The target was a DUF5085 family protein from Cohnella, or possibly one domain of it, with the sequence: MKEVNGIAQLGEIIDYKNKITELILSDADLCKALYYSENNFLDQPEISDSALLLYSKVFPYLFVPKVETVPSTFLTVSAGGYSKVHDVYHSGLIIIRIFTHRDLHRTSYEYTRTDYVMRKMDGFLSNAKGFGIGRLQFNEMNPLTVNEDYQGVYLQYKCVDFN

The starting binder was a nanobody with the sequence: QVQLVESGGGLVQPGGSLRLSCAASGFTLRKVIMSWVRQAPGEGFEWVSSIFRTGLTFDGDSAKGRFTTSRDDAKNTLYLQMSNLQPEDTGVYYCATTGIRNGAPRYGSWGQGTQVTVSS

A model of the two together, with the target as the first chain:
């Protein structure tokens, strides 16, 4: 008889979102890309207290900047697509949005700020096995327009197993 | 100076429980990521669990369902509550300050470790 183990609960998906948020805030170079508006952001000093980025550049919900918001790059982590699969299975998506103010895409490097953050996030989530996160499967990436001033991408990862 | 002192190890029978402690001095525990790491005889280091600044924990396969990591901010002390111990859990348990590079843990300061022996 079939036995269902490792069923994802809604709380486990929320916990996973929070774990990913904490990992983002702990990566020194990623935090530089979000903190500094300078086009040579990697050359800037390391940030001593990356917790300052939470709810200012990194949002664990679908944040949308207002007109008066200081031009920045923003990163949001959200969960979605959670539904009952069969009587006993659950599935869900982790959705990463990366969007950059129209004036901040250009950098001193051979990539845009959004592209840097995107590659860092994908490499991050694809290699997160060292902390037991490694049950995320890449689902899709597409361009994202948030408003007139902010453009970027979103990434979706399917949650296939939970800790 | 930064110091980490593990305690609470010992000899237990299979199925038993132990609570390990890691007393920190020279820094505030809740401001850094902390990890439990163990080394079985003749083997390399194995990540057991980590606790992040928010109190959120990440557990390795060996810890899931049996071990609980917690932190007492007032005592500046990290804990590992272990239950249903088995002979393969035998080893030296360390606490360590932890950084992240490319999604993987990088350990900074370590304690001297505390021996856990589970005899069958």
């Amino acid at each position: 008889m079939k036995e269902v183990n490792g069923i994802a609960q809604l709380g486990e998906i929320i916990d996973y979102k929070n774990k990913i948020t904490e990992l983002i805030l702990s990566d020194a170079d990623l935090c530089k890309a979000l903190y500094y508006s300078e086009n040579n952001f990697l050359d800037q000093p390391e940030i001593s207290d990356s917790a300052l980025l939470l709810y200012s550049k990194v949002f664990p919900y679908l944040f949308v900047p207002k007109v008066e918001t200081v031009p920045s790059t923003f990163l949001t982590v959200s969960a979605g697509g959670y539904s009952k699969v069969h009587d006993v299975y659950h599935s869900g998506l982790i959705i990463i949005r990366i969007f950059t103010h129209r004036d901040l895409h250009r950098t001193s490097y051979e990539y845009t700020r959004t592209d840097y953050v995107m590659r860092k996030m994908d490499g991050f989530l694809s290699n997160a096995k060292g902390f037991g996160i490694g049950r995320l499967q890449f689902n899709e990436m597409n361009p994202l327009t948030v408003n007139e001033d902010y453009q970027g991408v979103y990434l979706q990862y399917k949650c296939v197993d939970f800790n | 100076q930064v110091q980490l002192v593990e305690s609470g190890g010992g000899l237990v029978q299979p199925g038993g429980s132990l609570r390990l402690s890691c007393a920190a001095s020279g820094f505030t525990l809740r401001k850094v990521i902390m990890s439990w790491v163990r080394q079985a005889p003749g083997e390399g280091f194995e990540w057991v669990s980590s606790i992040f600044r928010t109190g959120l924990t990440f557990d390795g396969d060996s810890a899931k369902g049996r071990f609980t990591t917690s932190r007492d901010d007032a005592k500046n002390t990290l804990y590992l509550q272990m239950s249903n111990l088995q002979p393969e859990d035998t080893g030296v348990y360390y606490c360590a300050t932890t950084g992240i590079r490319n999604g993987a843990p990088r350990y900074g300061s370590w304690g001297q470790g505390t021996q856990v022996t589970v005899s069958s």

Residues were numbered sequentially along each chain, not by an antibody scheme. The site was largely helical, bringing together target Lys19, Glu22, Leu23 and Ser26 with the stretch from Gly130 to Ile133. Binder CDR2 lay across both parts, CDR3 reached Ser26, Gly130 and Phe131, and framework Trp47 and Lys64 also touched the target. All structures and binding outcomes were predictions, with no affinity measurements behind them. Each trial mutated the best design so far, termed the reference.

The first trial, p.Phe58Ile, replaced a CDR2 ring that rested against target Lys19, Leu23, Phe131 and Ile133. The variant was predicted to bind worse. It could not be placed reliably on the target, but isoleucine was plausibly too short to span this mostly hydrophobic patch.

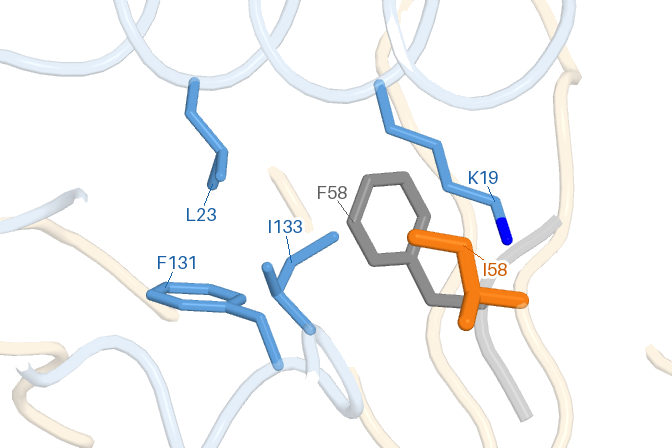
Binder p.Phe58Ile beside target Lys19, Leu23, Phe131 and Ile133, with the old side chain gray, the new one orange and target residues blue. The close-ups each come from a single predicted structure, whose polar contacts are dashed; the text counts only contacts that most of the models share.

The second trial, p.Gly103Gln, added a side chain where CDR3 grazed target Phe124 and Phe131. The computed result was a probable loss in affinity. The binding geometry became uncertain, and the loop, as it then sat, may have lacked room for glutamine.

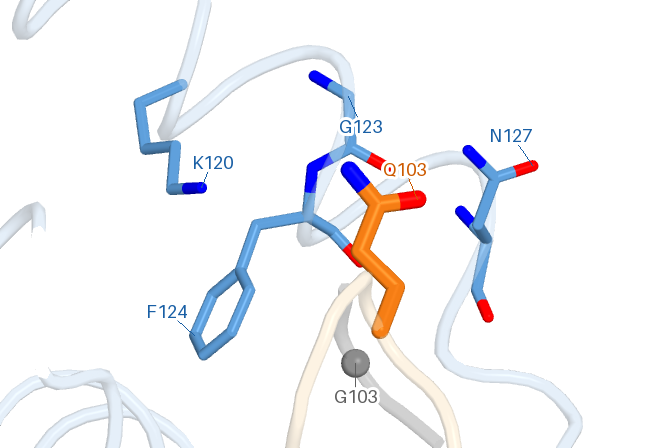
The p.Gly103Gln variant laid onto the earlier design's pose, with target Lys120, Gly123, Phe124 and Asn127.

In the third trial, p.Gly103Asp placed an acid at the same lightly contacting position. This weakened the modelled interaction and left no dependable structure. Since a neutral and a charged replacement had fared alike, this version of the loop may have relied on glycine's small size or flexibility.

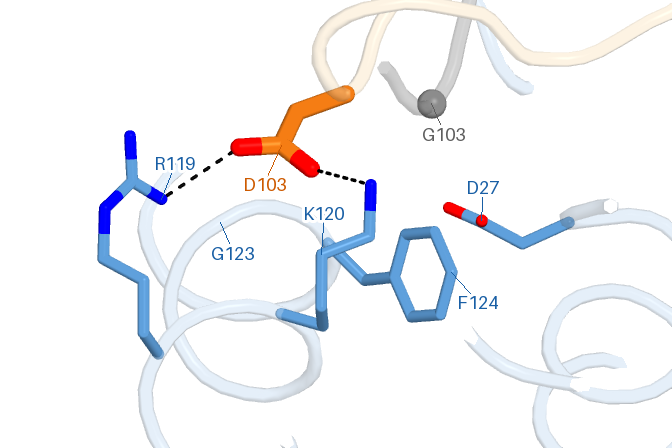
Binder p.Gly103Asp with target Asp27, Arg119, Lys120, Gly123 and Phe124.

The fourth trial, p.Leu56Asp, altered a CDR2 leucine lying against target Lys19. Binding was predicted to be weakened relative to the reference. No convincing arrangement emerged. An acid beside a lysine can look attractive, but leucine probably used the hydrocarbon stem of Lys19, which aspartate would cover poorly.

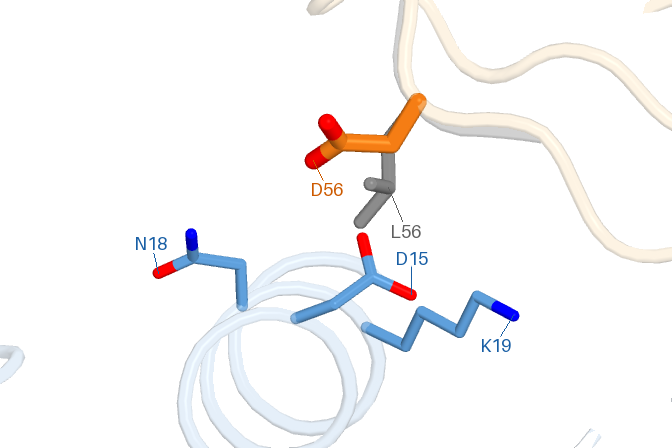
The p.Leu56Asp variant laid onto the earlier design's pose, with target Asp15, Asn18 and Lys19.

The fifth trial, p.Asn102Asp, changed a CDR3 residue in marginal contact with target Asp27, Lys120 and Phe124. The variant was predicted to bind better and became the reference. Asp102 formed a salt bridge with Lys120 and a backbone hydrogen bond to Asp27. Adding charge with almost no change in shape apparently secured a loosely held part of the loop.

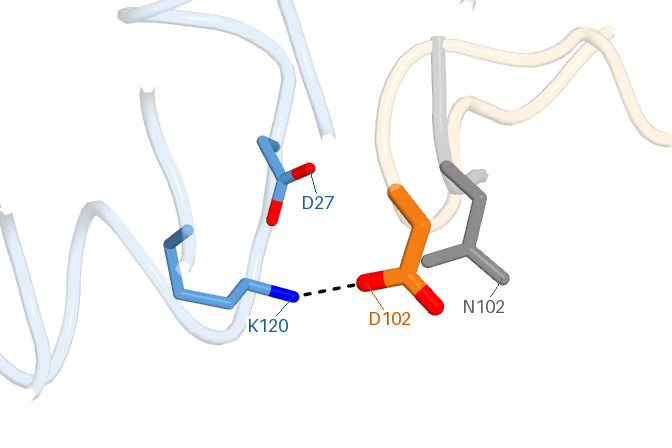
Binder p.Asn102Asp with target Asp27 and Lys120.

In the sixth trial, p.Phe52Ser removed a CDR2 ring that covered target Glu22, Leu23, Ser26 and Phe131. The predictions indicated a likely loss in affinity. The complex was poorly defined, presumably because serine left much of that helical face uncovered.

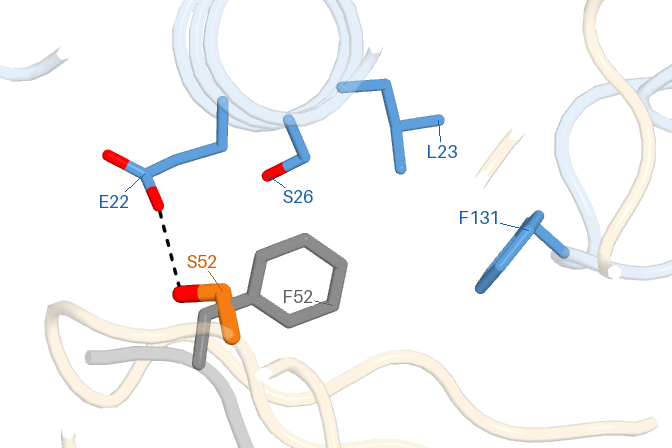
Binder p.Phe52Ser with target Glu22, Leu23, Ser26 and Phe131.

The seventh trial, p.Leu56Gln, substituted an amide for the leucine, which now touched target Lys19 and Glu22. The mutation weakened the computed interaction. Its contacts could not be assigned, but the result suggested that even an uncharged polar group was a poor match for the stems of these side chains.

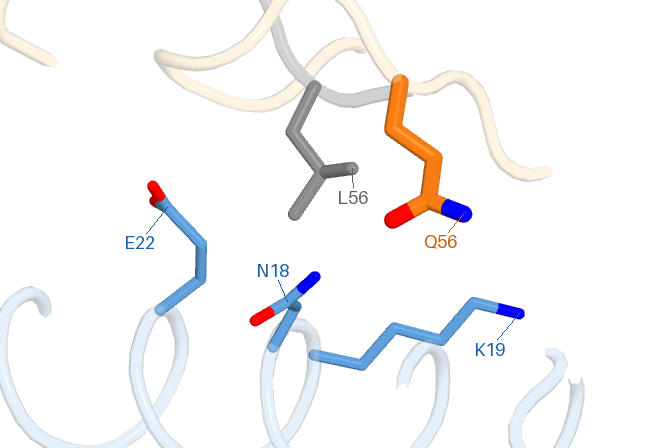
Binder p.Leu56Gln with target Asn18, Lys19 and Glu22.

The eighth trial, p.Asp59Ile, concerned a CDR2 residue with no persistent target contact. Predicted binding was essentially unchanged, and the reference was kept. Isoleucine also stayed clear of the target, which probably explained why so different a side chain mattered so little.

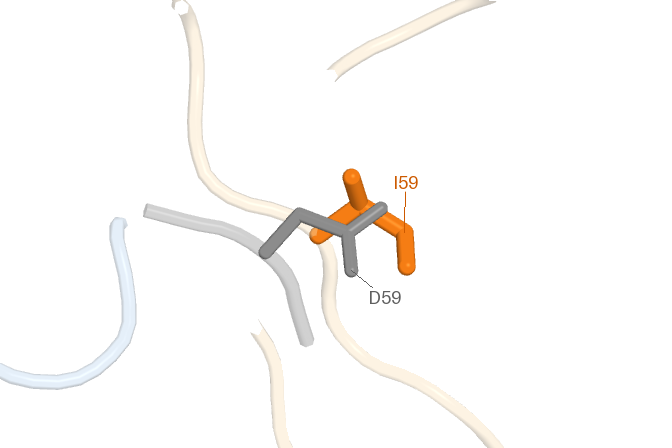
Binder p.Asp59Ile, with no target residue close enough to be drawn.

The ninth trial, p.Phe58Leu, returned to the ring lying on target Lys19, Leu23 and Phe131. This variant was predicted to bind far worse, and it found no well-defined position. Together with the isoleucine result, this implied that hydrophobicity alone could not replace the reach and flat face of phenylalanine.

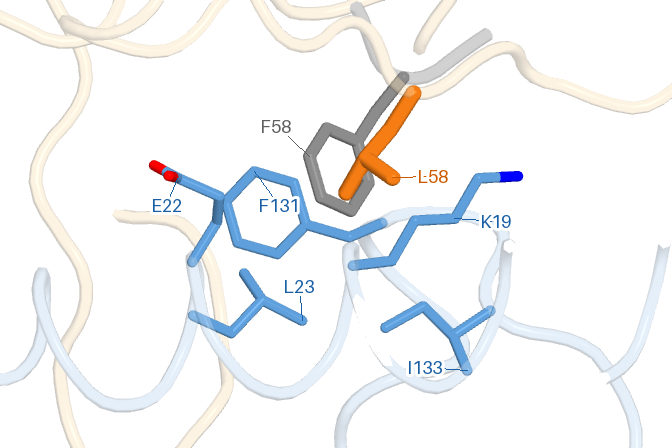
Binder p.Phe58Leu with target Lys19, Glu22, Leu23, Phe131 and Ile133.

The tenth trial, p.Phe58Trp, offered the same target residues a larger ring system. The modelling pointed to a loss in affinity and gave no trustworthy complex. With both smaller and larger replacements disfavored, the space seemed closely fitted to phenylalanine.

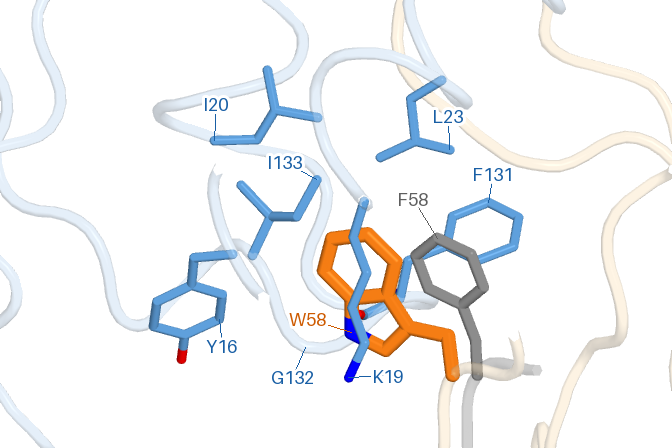
Binder p.Phe58Trp with target Tyr16, Lys19, Ile20, Leu23, Phe131, Gly132 and Ile133.

In the eleventh trial, p.Ile33Thr changed a CDR1 residue that only brushed target Ser26. It left the predicted interaction much as it was and was not retained. Threonine made the same faint contact, consistent with a peripheral role.

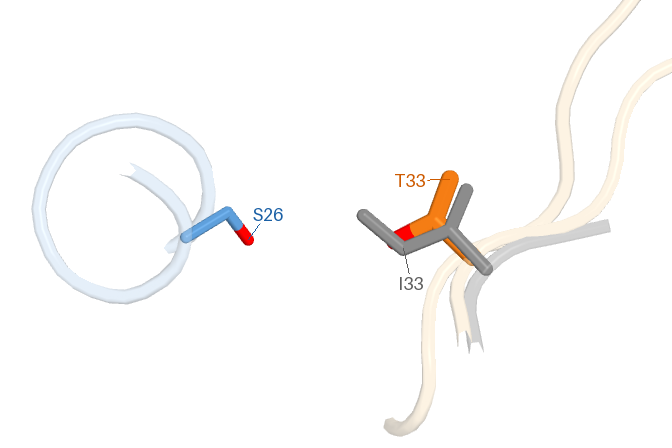
Binder p.Ile33Thr with target Ser26.

The twelfth trial, p.Leu56Phe, enlarged the side chain resting on target Lys19 and Glu22. Computed binding was greatly weakened relative to the reference, and the binder's placement became unreliable. Alongside the polar replacements, this suggested that position 56 needed both the nonpolar character and the moderate size of leucine.

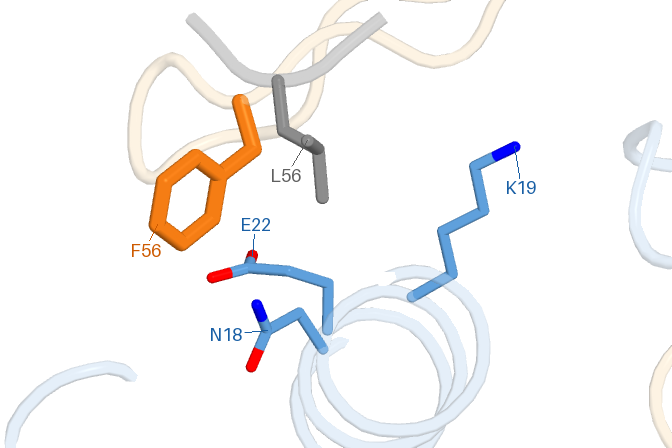
Binder p.Leu56Phe with target Asn18, Lys19 and Glu22.

The thirteenth trial, p.Pro105Leu, replaced a CDR3 proline set against target Phe131. The variant was predicted to bind far better and became the reference, carrying Asp102 with it. Leucine still lay on Phe131, but contacts shifted elsewhere. Binder Asp61 gained a salt bridge with target Lys129, binder Lys64 met target Gly132, and binder Ile100 reached target Leu23. Meanwhile, binder Phe52 left Phe131, and binder Asp102 lost its salt bridge with Lys120. Removing proline's backbone constraint while keeping a hydrophobic contact may have let the whole binder settle differently.

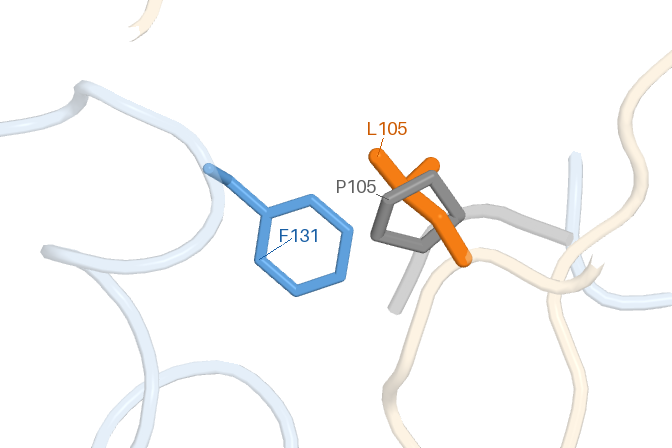
Binder p.Pro105Leu with target Phe131.

In the fourteenth trial, p.Phe52Ile exchanged the ring over target Glu22, Leu23 and Ser26 for a branched chain. The calculations indicated a large loss in affinity, with no credible docking arrangement. As with serine, the likely deficit was a broad, flat surface to lay against the helix.

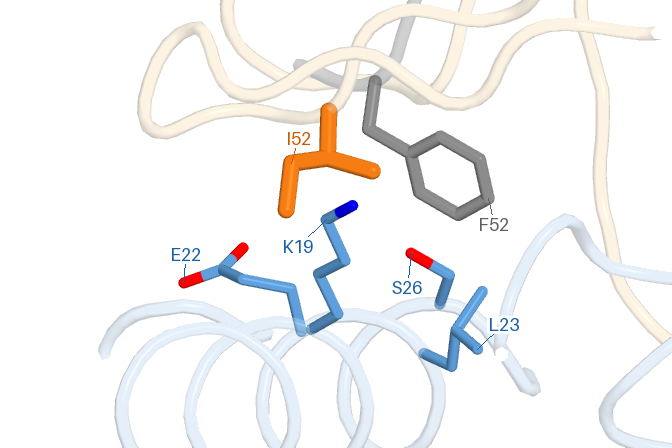
Binder p.Phe52Ile with target Lys19, Glu22, Leu23 and Ser26.

The fifteenth trial, p.Phe52Tyr, added a hydroxyl to that same ring. It made little difference to the modelled interaction and was not carried forward. Tyrosine preserved the packing on target Glu22, Leu23 and Ser26, although binder Lys64 lost its hold on Gly132 and binder Ile100 left Leu23. The aromatic ring thus appeared to be the important feature.

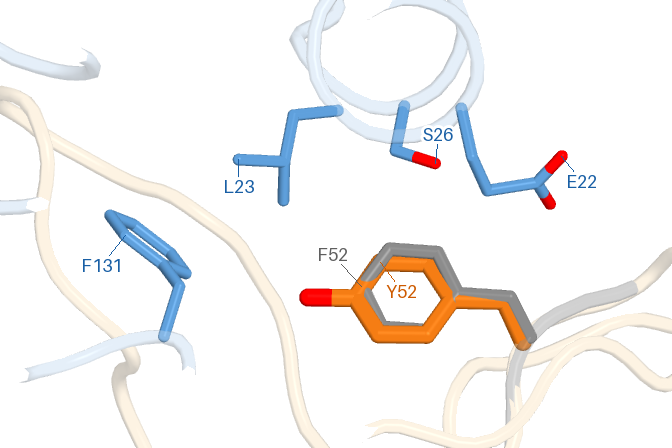
Binder p.Phe52Tyr with target Glu22, Leu23, Ser26 and Phe131.

The sixteenth trial, p.Ile100Val, shortened a CDR3 side chain touching target Leu23 and Phe124. Predicted binding was about level with the reference, which remained in place. Valine kept Phe124 and met Ser26 and Phe131 instead of Leu23, so one set of contacts seemingly compensated for another.

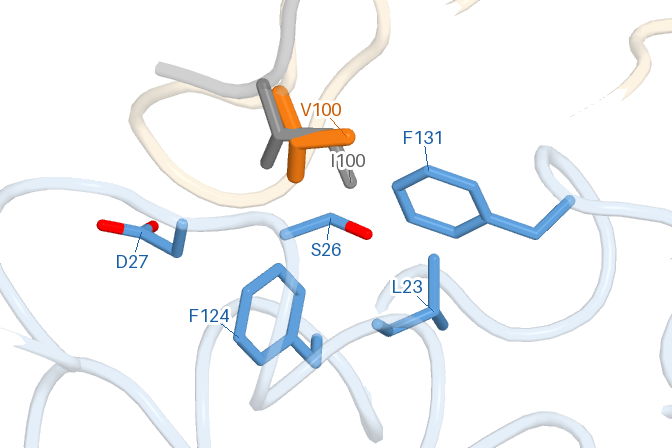
Binder p.Ile100Val with target Leu23, Ser26, Asp27, Phe124 and Phe131.

The seventeenth trial applied p.Gly103Gln to the reference containing Asp102 and Leu105, in which the glycine made a backbone hydrogen bond to target Asn127. The variant was predicted to bind better and was adopted. Glutamine kept that bond, added another to target Asp27, and lay along Lys120, Gly123 and Phe124. Binder Lys64 also gained contact with target Asn163, while binder Ile100 left Leu23. The same mutation had been unfavorable in the starting design, so the intervening CDR3 changes had probably positioned the loop to accept it, though their separate contributions were not tested.

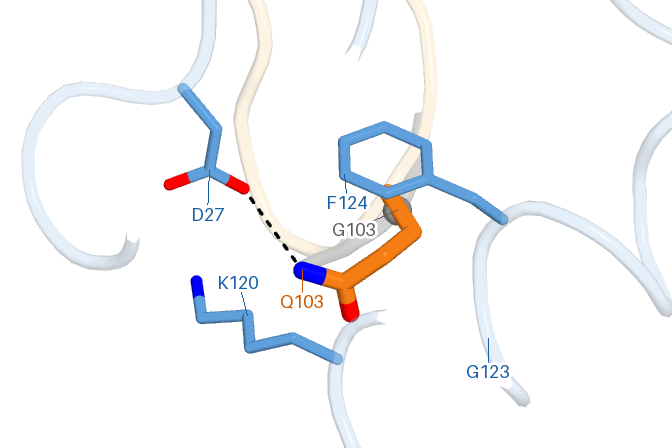
Binder p.Gly103Gln with target Asp27, Lys120, Gly123 and Phe124.

The eighteenth trial, p.Ile100Leu, altered the branching of a side chain now against target Ser26, Asp27, Phe124 and Phe131. The prediction showed no real difference in affinity, and isoleucine was kept. Leucine maintained those contacts and added Leu23, while binder Lys64 lost target Asn163. As with valine, the position appeared tolerant of modest changes in aliphatic shape.

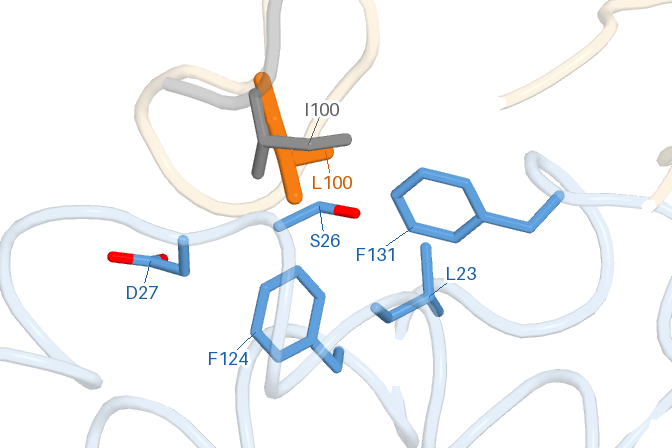
Binder p.Ile100Leu with target Leu23, Ser26, Asp27, Phe124 and Phe131.

The best design overall combined p.Asn102Asp, p.Gly103Gln and p.Pro105Leu. It had a confidently modelled interface and was predicted to bind far better than the starting nanobody. Its sequence was: QVQLVESGGGLVQPGGSLRLSCAASGFTLRKVIMSWVRQAPGEGFEWVSSIFRTGLTFDGDSAKGRFTTSRDDAKNTLYLQMSNLQPEDTGVYYCATTGIRDQALRYGSWGQGTQVTVSS

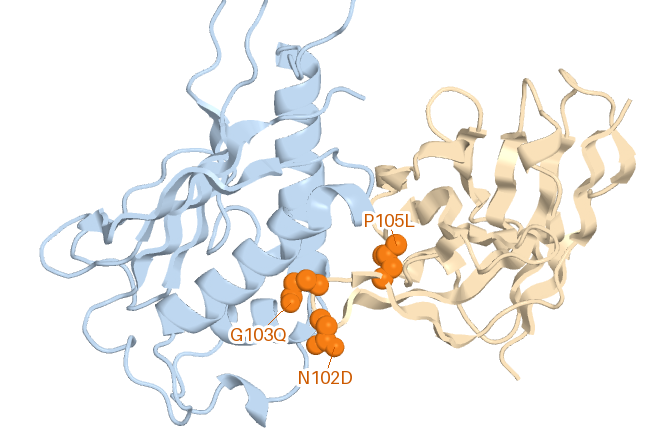
The final complex, with the target pale blue, the binder pale orange and the side chains that differ from the start as orange spheres.

Taken together, the predictions favored a closely fitted hydrophobic CDR2 surface against target Lys19, Glu22, Leu23, Ser26, Phe131 and Ile133. This called for phenylalanine at binder position 58, phenylalanine or tyrosine at 52, and leucine at 56. The substitutions to avoid were aliphatic residues or tryptophan at 58, non-aromatic residues at 52, and polar or bulky aromatic residues at 56. Around this core, binder Trp47 packed against target Phe131 and Gly132, while binder Thr54, Asp61 and Lys64 made polar contacts with target Glu22, Lys129 and the Gly132 backbone, respectively.

The predicted gains all came from CDR3. Leucine was preferred to proline at 105, against target Phe131, and isoleucine, valine and leucine served about equally at 100. Aspartate at 102 helped when introduced, although its salt bridge did not persist. Glutamine at 103, reaching target Asp27 and the helix bearing Lys120 and Phe124, was favored only once Asp102 and Leu105 were present. The changes tried at binder positions 33 and 59, at or beyond the edge of the interface, offered no predicted benefit.